This site asked a binder to cover a largely helical surface crowded with glutamate and aspartate, whose charges are costly to bury, and broken by a histidine and a few nonpolar side chains. The target was a bacterial aminopyrimidine aminohydrolase, and the binder was a nanobody. All structures and outcomes were computed, with a prediction of the interface, not an assay, deciding each comparison.

Target sequence: MKWSDEAWKAIEPVYTKIKELPFIKELMDGTLDNNKFIFYIRQDALYLADYGKVLTAIASKLSKPDHIEAFIHFAGESVEVEKALHESFLGALDKKIKVSASSSCLLYTSYLMKQLANSPIEVALAAVLPCFWIYKEIGDYILANQTKENNPYQSWIDTYGGEGFTESVKTAISICDEIAETCTPDQRSAMTEAFIMCSKMEWMFWDSAYKQEQWQI

Starting nanobody: EVQLLESGGGLVQPGGSLRLSCAASGFIFSLSDMSWVRQAPGKGPEWVSGISYNGSYTYYARSVKGRFTISRDNSKNTLYLQMNSLRAEDTAVYYCARVFAFGLLEYFLDNKDYRGQGTLVTVSS

Modelled complex:
């Protein structure tokens, strides 16, 4: 049994809760308040800045040239998205407003950095995987179930439901599974624990955006 | 400075063919996934086709699959779109674009660093 099959089964209850999130439902039907979407995008930009560094560091720790090449490419994509966000979408909206990471964003990026610093490479790989896999599954879910024409959020939906993202996700999963083949049961269990944690962080990221989470102090 | 220069558009009858080219400079072309995006008059942008940075994977919108072929030549920093069996609904401005899996199309299409000026394709009898 592939590690990825076991890992996905482990997070199916989390994935069900993600599909039930009001952020996801309102994104799908096009009724999401634009301020909540903008909050999400600002937090996503902060997340991607750190995520790209994590992907870069993972690439440097991998052994096989094809794995290294794939993660260099993923890291580069994350950097280009961050640059484009600042130059196109966010730059038009709020040059004077400083945005700080919400507690949910900071927790997620801090957890990823902790795995990179303190855990074996296979655990760090499992930790970055939900950002690929859950986004793909949600994109496909929304494409299959949306009914609204001219959805103002269609670009988001098409990004993650598109053919190009599917191949990136398959590649990331395949690399995790290939490395898991040489892992002990304890190492695989640690991979699954990190995958579960970061799947919960995805839920928290969208929940935080819907509530426009602020620091209490 | 990033430049994406599309060429090869024109007027063609239904059922005809055109080949679009895009000359790229100002970034590492061989490390960038590339796409073609089109925008018909009065409509929003539509992603048409994509190709991975090393050319290993190609992707197509359902509306063009089987009729269009994307390719790249990394030694010449050039992207291509071969369009066959053209239909009136293919009429649009076609853009060479750098779009990425983690980002939304509109992040890229309003930014000249990620999209060229376009080349017009008109399919009419």
């Amino acid at each position: 049994m592939k590690w990825s099959d076991e890992a996905w089964k482990a997070i199916e209850p989390v994935y069900t809760k993600i599909k039930e999130l009001p952020f996801i439902k309102e994104l799908m039907d096009g009724t999401l308040d634009n301020n909540k979407f903008i909050f999400y995008i600002r937090q996503d930009a902060l997340y991607l800045a750190d995520y790209g560094k994590v992907l870069t560091a993972i690439a440097s720790k991998l052994s096989k040239p094809d794995h290294i090449e794939a993660f260099i490419h993923f890291a580069g994509e994350s950097v280009e998205v961050e640059k484009a966000l600042h130059e196109s979408f966010l730059g038009a909206l709020d040059k004077k407003i400083k945005v700080s990471a919400s507690s949910s964003c900071l927790l997620y990026t801090s957890y990823l950095m902790k795995q990179l610093a303190n855990s074996p490479i296979e655990v760090a790989l499992a930790a970055v995987l939900p950002c690929f896999w859950i986004y793909k599954e949600i994109g496909d879910y929304i494409l299959a179930n949306q009914t609204k024409e001219n959805n103002p959020y269609q670009s988001w939906i098409d990004t993650y439901g598109g053919e190009g993202f599917t191949e990136s996700v398959k590649t990331a999963i395949s690399i995790c599974d290939e490395i898991a083949e040489t892992c002990t049961p304890d190492q695989r269990s640690a991979m699954t624990e990190a995958f579960i944690m970061c799947s919960k962080m995805e839920w928290m990221f969208w929940d935080s955006a819907y509530k426009q989470e602020q620091w209490q102090i | 400075e990033v430049q994406l220069l599309e060429s090869g558009g024109g007027l063609v009858q239904p059922g005809g063919s055109l080949r679009l080219s895009c000359a790229a400079s100002g970034f590492i072309f061989s490390l960038s996934d590339m796409s073609w995006v089109r925008q018909a008059p009065g409509k929003g942008p539509e992603w048409v086709s994509g190709i991975s940075y090393n050319g290993s994977y190609t992707y197509y919108a359902r509306s063009v699959k089987g009729r269009f072929t994307i390719s790249r030549d990394n030694s010449k920093n050039t992207l291509y779109l071969q369009m066959n069996s053209l239909r009136a609904e293919d009429t649009a401005v076609y853009y060479c674009a750098r779009v990425f899996a983690f980002g939304l199309l509109e992040y890229f299409l309003d930014n000249k660093d990620y999209r060229g000026q376009g080349t017009l394709v008109t399919v009419s009898s």

Residues were numbered sequentially along each chain, not by an antibody scheme. CDR1, CDR2 and CDR3 denote the nanobody's binding loops.

Under A to Y at position 101 in CDR3, predicted affinity fell far below that of the starting design. The alanine had rested against target F165, whereas the mutant could not be placed with confidence. A large ring may have been hard to accommodate beside the binder's F102.

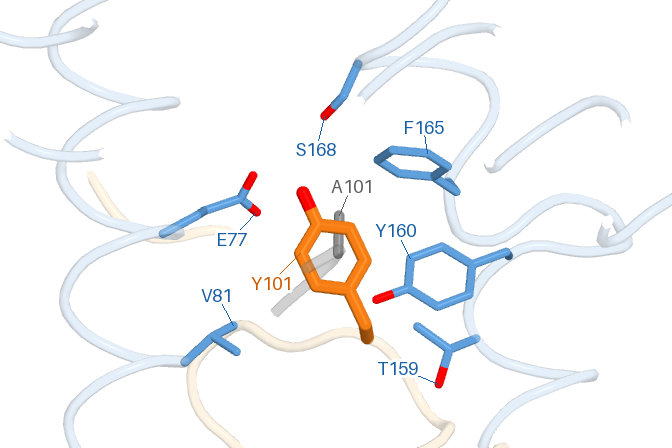
A to Y at position 101, with the old side chain gray, the new one orange, and target residues including V81, T159 and F165 blue. The close-ups each come from a single predicted structure, whose polar contacts are dashed; only those that persist from model to model count as bonds in the text.

In the model, Y to A at position 59 in CDR2 appeared to compromise binding severely. The tyrosine had covered target E163, G164 and E167, and no reliable complex emerged without it. A methyl group probably could not replace a broad ring lying over this stretch.

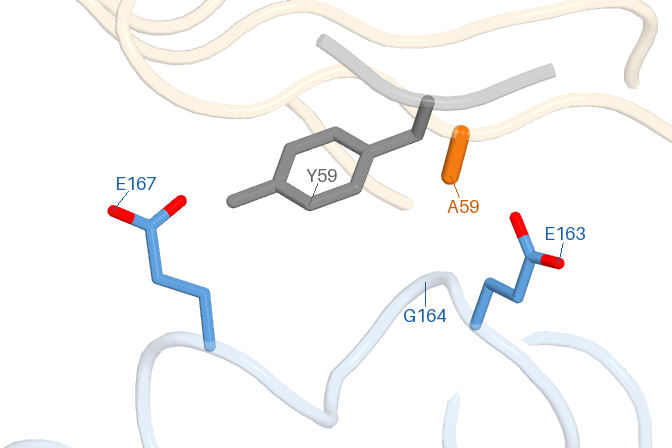
Y to A at position 59, with target E163, G164 and E167.

The mutant combining Y to F at position 53 in CDR2 with L to I at position 104 in CDR3 was predicted to bind far worse. Binder Y53 had hydrogen-bonded to target E69, and binder L104 had touched target F37, W156 and T159. The mutant's placement was uncertain, and the effects of the missing hydroxyl and the altered branching could not be separated.

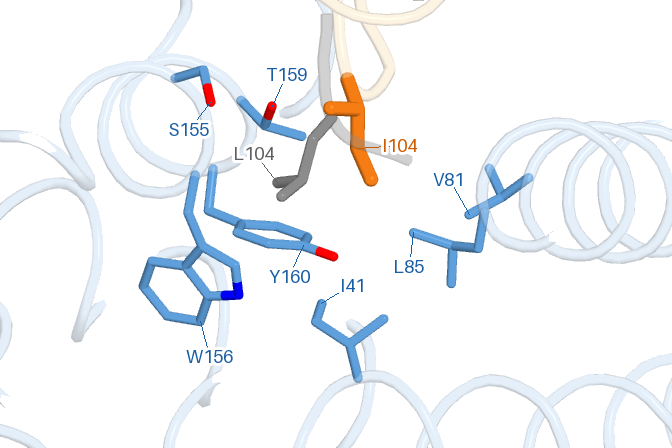
L to I at position 104, with target I41, V81, L85, W156 and T159.

Under F to Y at position 100 and L to D at position 105, both in CDR3, predicted binding was far worse. Binder F100 had lain against target E77 and E80, while the backbone of binder L105 had hydrogen-bonded to target S155. Another carboxylate may have been unwelcome on this acidic surface, but there was no dependable structure, and neither substitution could be singled out.

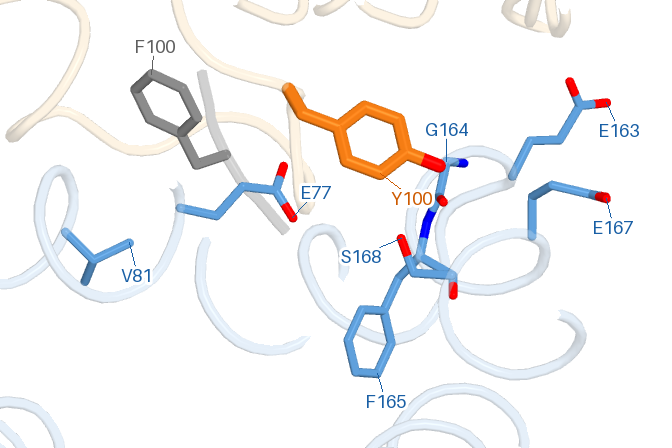
F to Y at position 100, overlaid on the earlier pose, with target E77, V81 and F165.

Together, A to Y at position 101 and F to M at position 102 appeared to boost modelled binding. Binder Y101 reached target V81 and T159 as well as F165. Binder F102 had contacted target Y51, E77, F132 and F165 and made a backbone hydrogen bond to target Y160, yet M102 found no lasting partner.

The nanobody also shifted. Its L31 gained a backbone hydrogen bond to target H73, its D33 settled against that histidine, and its L104 met target A84. It lost the hydrogen bond from Y53 to target E69, along with the Y60 backbone hydrogen bond and K65 salt bridge to target E163. Since Y101 alone had fared badly, replacing the neighboring ring with flexible methionine probably permitted the new arrangement. Both substitutions were carried forward.

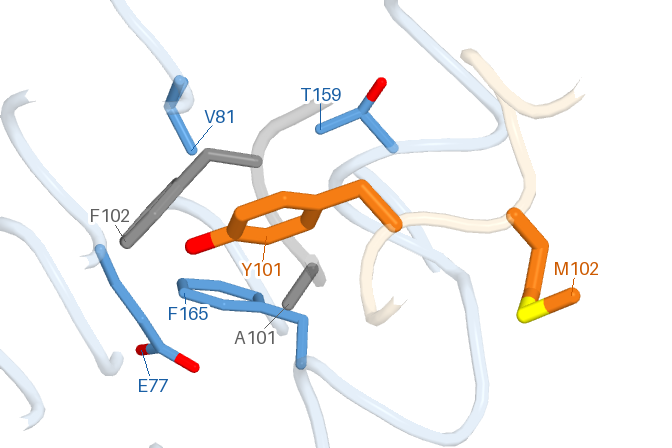
F to M at position 102 and A to Y at position 101, with the old binder overlaid on the new pose beside target E77, V81, T159 and F165.

Under Y to N at position 114 in CDR3, predicted affinity dropped sharply from the best design so far. The tyrosine had both leaned on target E80 and hydrogen-bonded to it, and the mutant had no well-defined placement. Asparagine can also donate a hydrogen bond, but was probably too short to do so here.

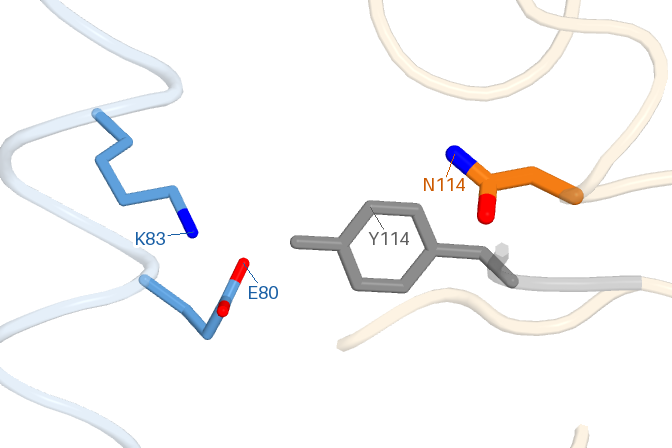
Y to N at position 114, with target E80 and K83.

D to Y at position 33 in CDR1 appeared to weaken computed binding greatly. The aspartate had touched and hydrogen-bonded to target H73, despite lying near the like charge of target E77. With tyrosine, the model found no convincing arrangement. Losing the histidine's partner, or adding bulk, may have outweighed any relief from repulsion.

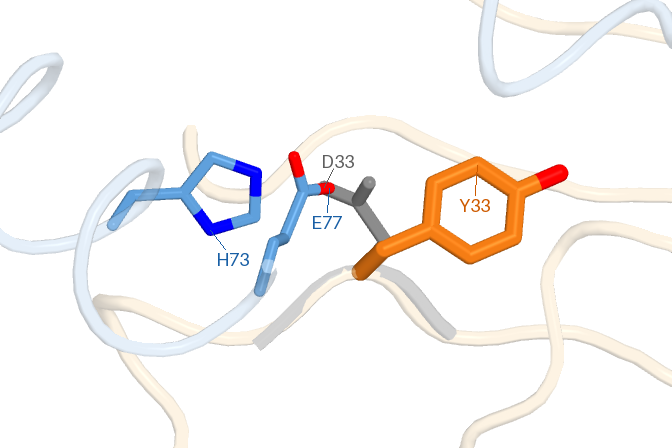
D to Y at position 33, overlaid on the earlier pose, with target H73 and E77.

The mutant with Y to F at position 53 alone was predicted to bind far worse. The tyrosine had sat against target E69, A70 and H73, and removing only its hydroxyl left the complex poorly defined. The contacts did not explain this, because the hydrogen bond to target E69 was already absent.

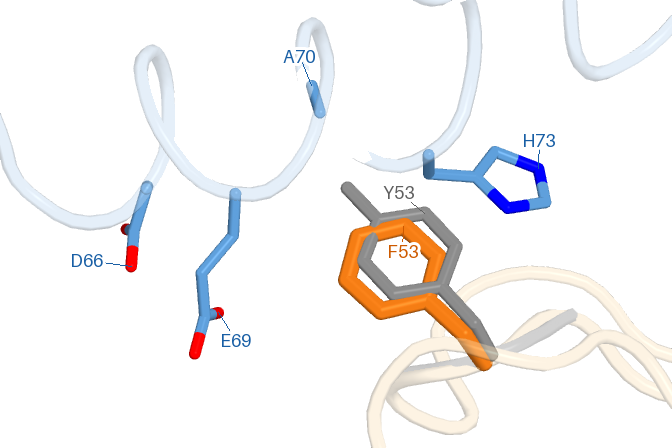
Y to F at position 53, overlaid on the earlier pose, with target D66, E69, A70 and H73.

Under S to Y at position 52 in CDR2, predicted binding was better. Serine had made no consistent contact, whereas tyrosine reached target H73, E167 and S168 and hydrogen-bonded to S168. The ring seemed to fill unused space between two helical segments, outweighing the lost packing of binder D33 on target H73 and of binder Y59 on target E167. This mutant became the best design so far.

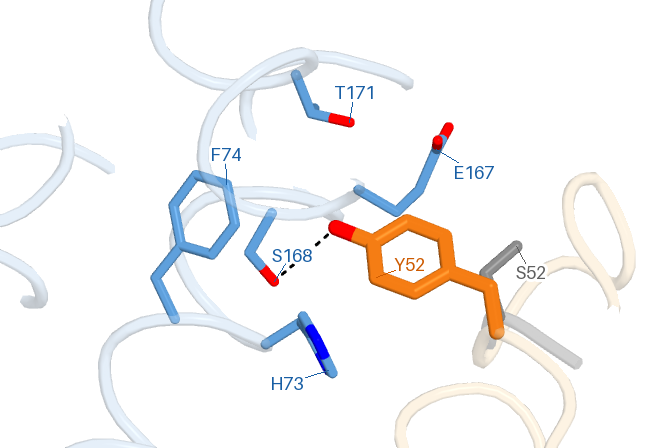
S to Y at position 52, with target H73, E167 and S168.

Under F to Y at position 100 alone, predicted affinity went down. Either ring lay against target E77 and E80, so the contacts offered no direct explanation. The added hydroxyl may have shed water without gaining a hydrogen bond in return.

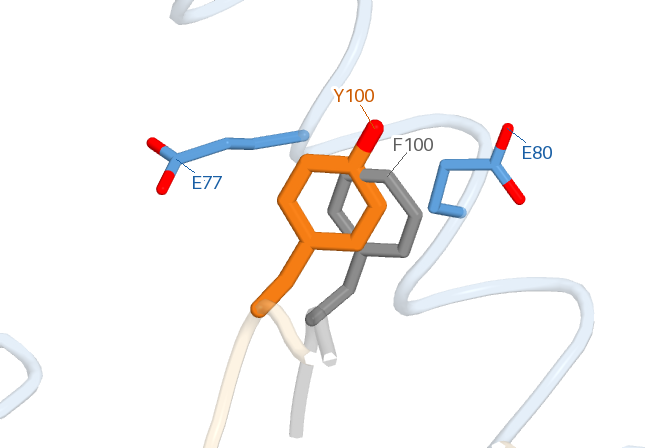
F to Y at position 100, with target E77 and E80.

In the model, Y to S at position 52 together with Y to M at position 101 appeared neutral for binding. Serine touched only target E167, giving up H73 and S168, while methionine kept target V81 and T159 and added L85. Binder K65 regained its salt bridge to target E163 and binder G103 gained a backbone hydrogen bond to target T159, but binder D33 came near the like charge of target E167. Gains from methionine may have offset the loss of Y52. Neither substitution was retained.

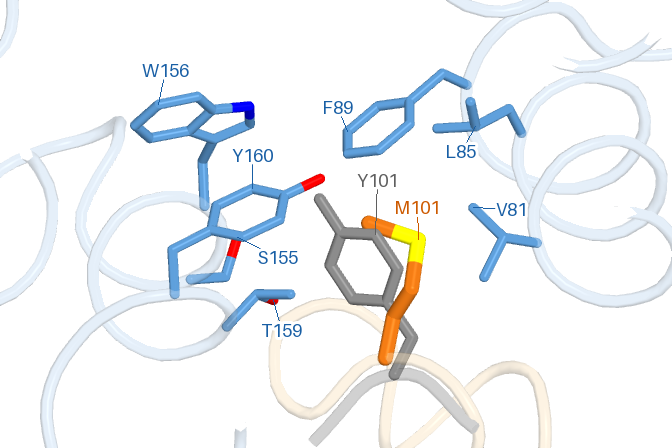
Y to M at position 101, with target V81, L85 and T159.

The mutant with L to F at position 31 in CDR1 was expected to bind much more weakly. Leucine had contacted target E69, with its backbone hydrogen-bonded to target H73, but phenylalanine only grazed both. Binder Y52 lost its packing against target S168, and binder F100 exchanged target E80 for G164. The larger, stiffer side chain may have unsettled the fit across all three loops.

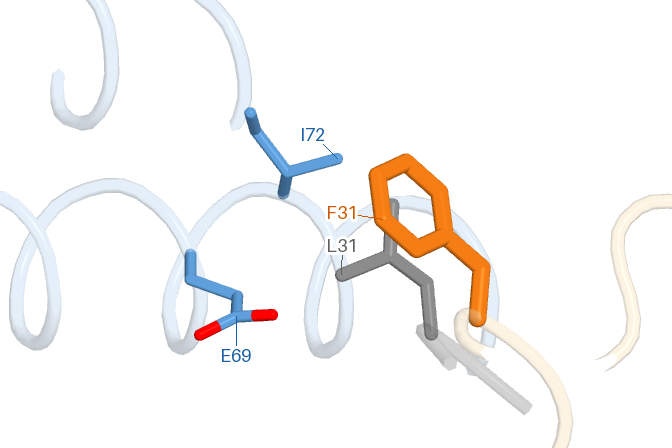
L to F at position 31, with target E69 and I72.

Under Y to R at position 57 in CDR2, predicted binding was far worse. The tyrosine had rested on target E167. Although arginine could in principle pair with that glutamate, no trustworthy complex resulted, suggesting that the ring's shape mattered more here than an opposite charge.

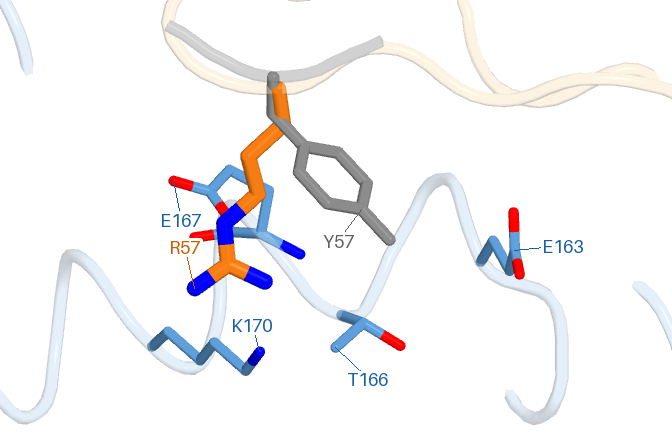
Y to R at position 57, overlaid on the earlier pose, with target E163, E167 and K170.

Y to L at position 52 appeared to impair modelled binding severely. Leucine merely brushed target E167, abandoning the tyrosine's contacts with target H73 and S168, including the hydrogen bond. Like serine, it probably lacked the reach to span this space, and it also had no polar tip.

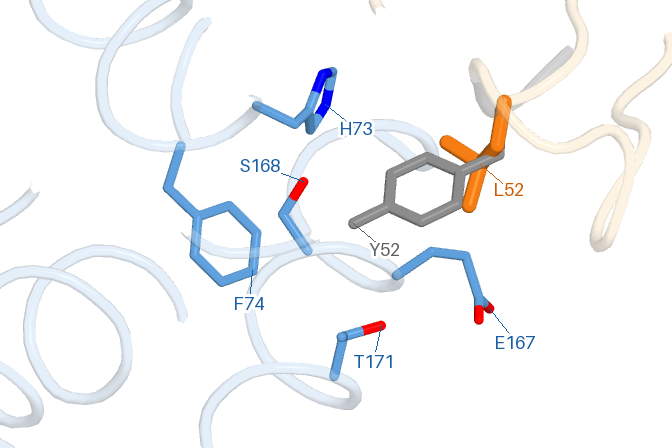
Y to L at position 52, with target H73, E167 and S168.

The mutant with Y to A at position 101 was predicted to bind better. Alanine kept the contact with target T159 and gave up target V81, so added contact did not account for the gain. A smaller side chain may have let CDR3 settle with less strain, and the earlier double substitution had never shown that tyrosine itself helped. This return to the starting residue was kept, alongside binder Y52 and M102.

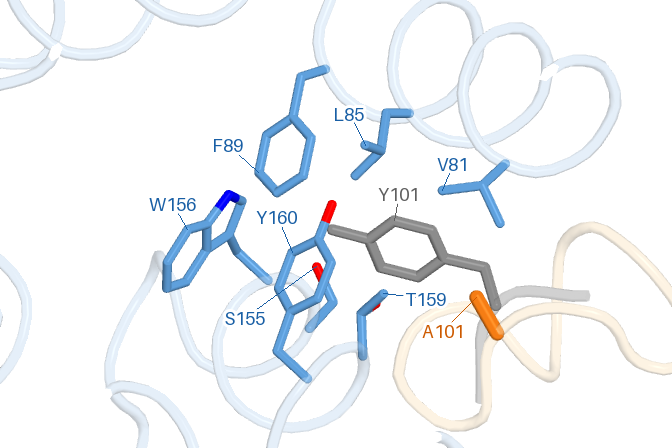
Y to A at position 101, with target V81, L85 and T159.

Under V to I at position 99 in CDR3, predicted affinity held steady. Neither side chain engaged the target consistently, which probably explained the tolerance for an extra carbon. Binder L31 recovered its backbone hydrogen bond to target H73 without evident benefit, and valine was retained.

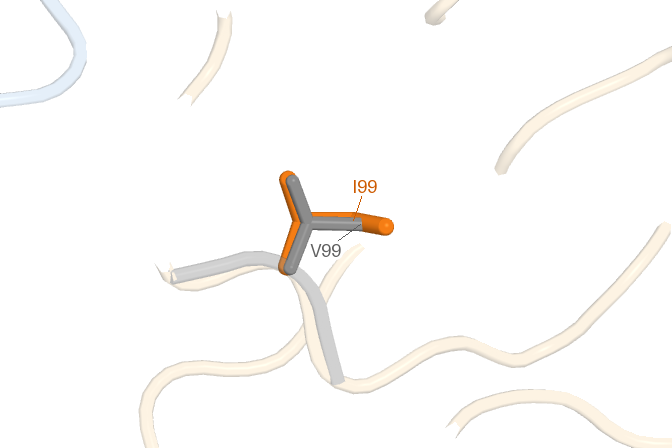
V to I at position 99, with no target residue near enough to be drawn.

In the model, F to Y at position 108 in CDR3 appeared to leave binding about the same. Phenylalanine had pressed against target A84, whereas tyrosine only skimmed target E80 and A84. A backbone hydrogen bond gained between binder G103 and target T159 may have compensated. The substitution was not carried forward.

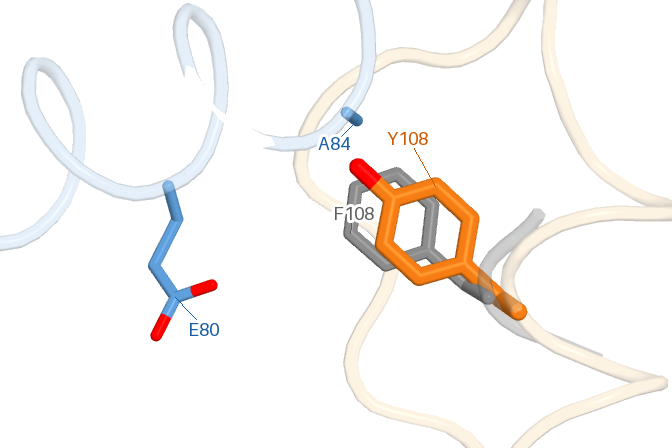
F to Y at position 108, with target E80 and A84.

The best design overall differed from the start only by S to Y at position 52 and F to M at position 102. It had a confidently modelled interface and was predicted to bind far better than the starting nanobody.

Final nanobody: EVQLLESGGGLVQPGGSLRLSCAASGFIFSLSDMSWVRQAPGKGPEWVSGIYYNGSYTYYARSVKGRFTISRDNSKNTLYLQMNSLRAEDTAVYYCARVFAMGLLEYFLDNKDYRGQGTLVTVSS

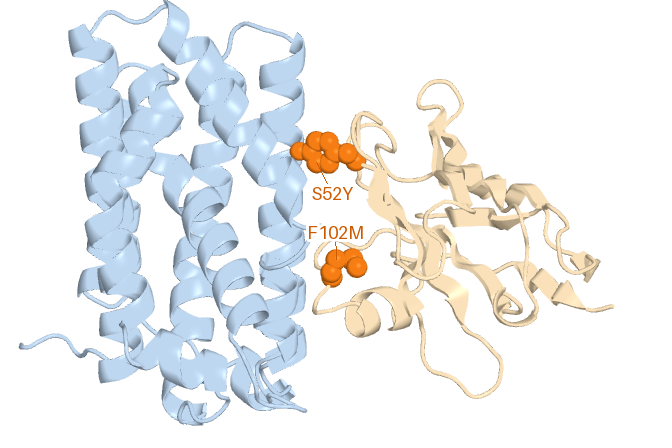
The whole final complex, with the target pale blue, the binder pale orange, and the side chains that differ from the start as orange spheres.

Taken together, the predictions favored a binder that laid aromatic rings across the target's glutamates. In CDR2, this meant tyrosine at position 52, spanning target H73 and E167 and hydrogen-bonding to S168, supported by tyrosines at 53, 57 and 59. In CDR3, it meant phenylalanine at 100 over target E77 and E80, and tyrosine at 114 hydrogen-bonded to target E80. Binder L104, Y107 and F108 covered the patch around target A84, with tyrosine tolerated at 108. In CDR1, leucine at 31 and aspartate at 33 suited target E69 and H73.

The predictions also favored a small residue at 101 and, though it was never tested alone, methionine over phenylalanine at 102. They disfavored aromatic bulk at 31 or 33, shorter side chains at 52, 59 or 114, and arginine at 57, despite the acidic surface. Even tyrosine and phenylalanine were not freely interchangeable: the hydroxyl was preferred at 53 and better left off at 100.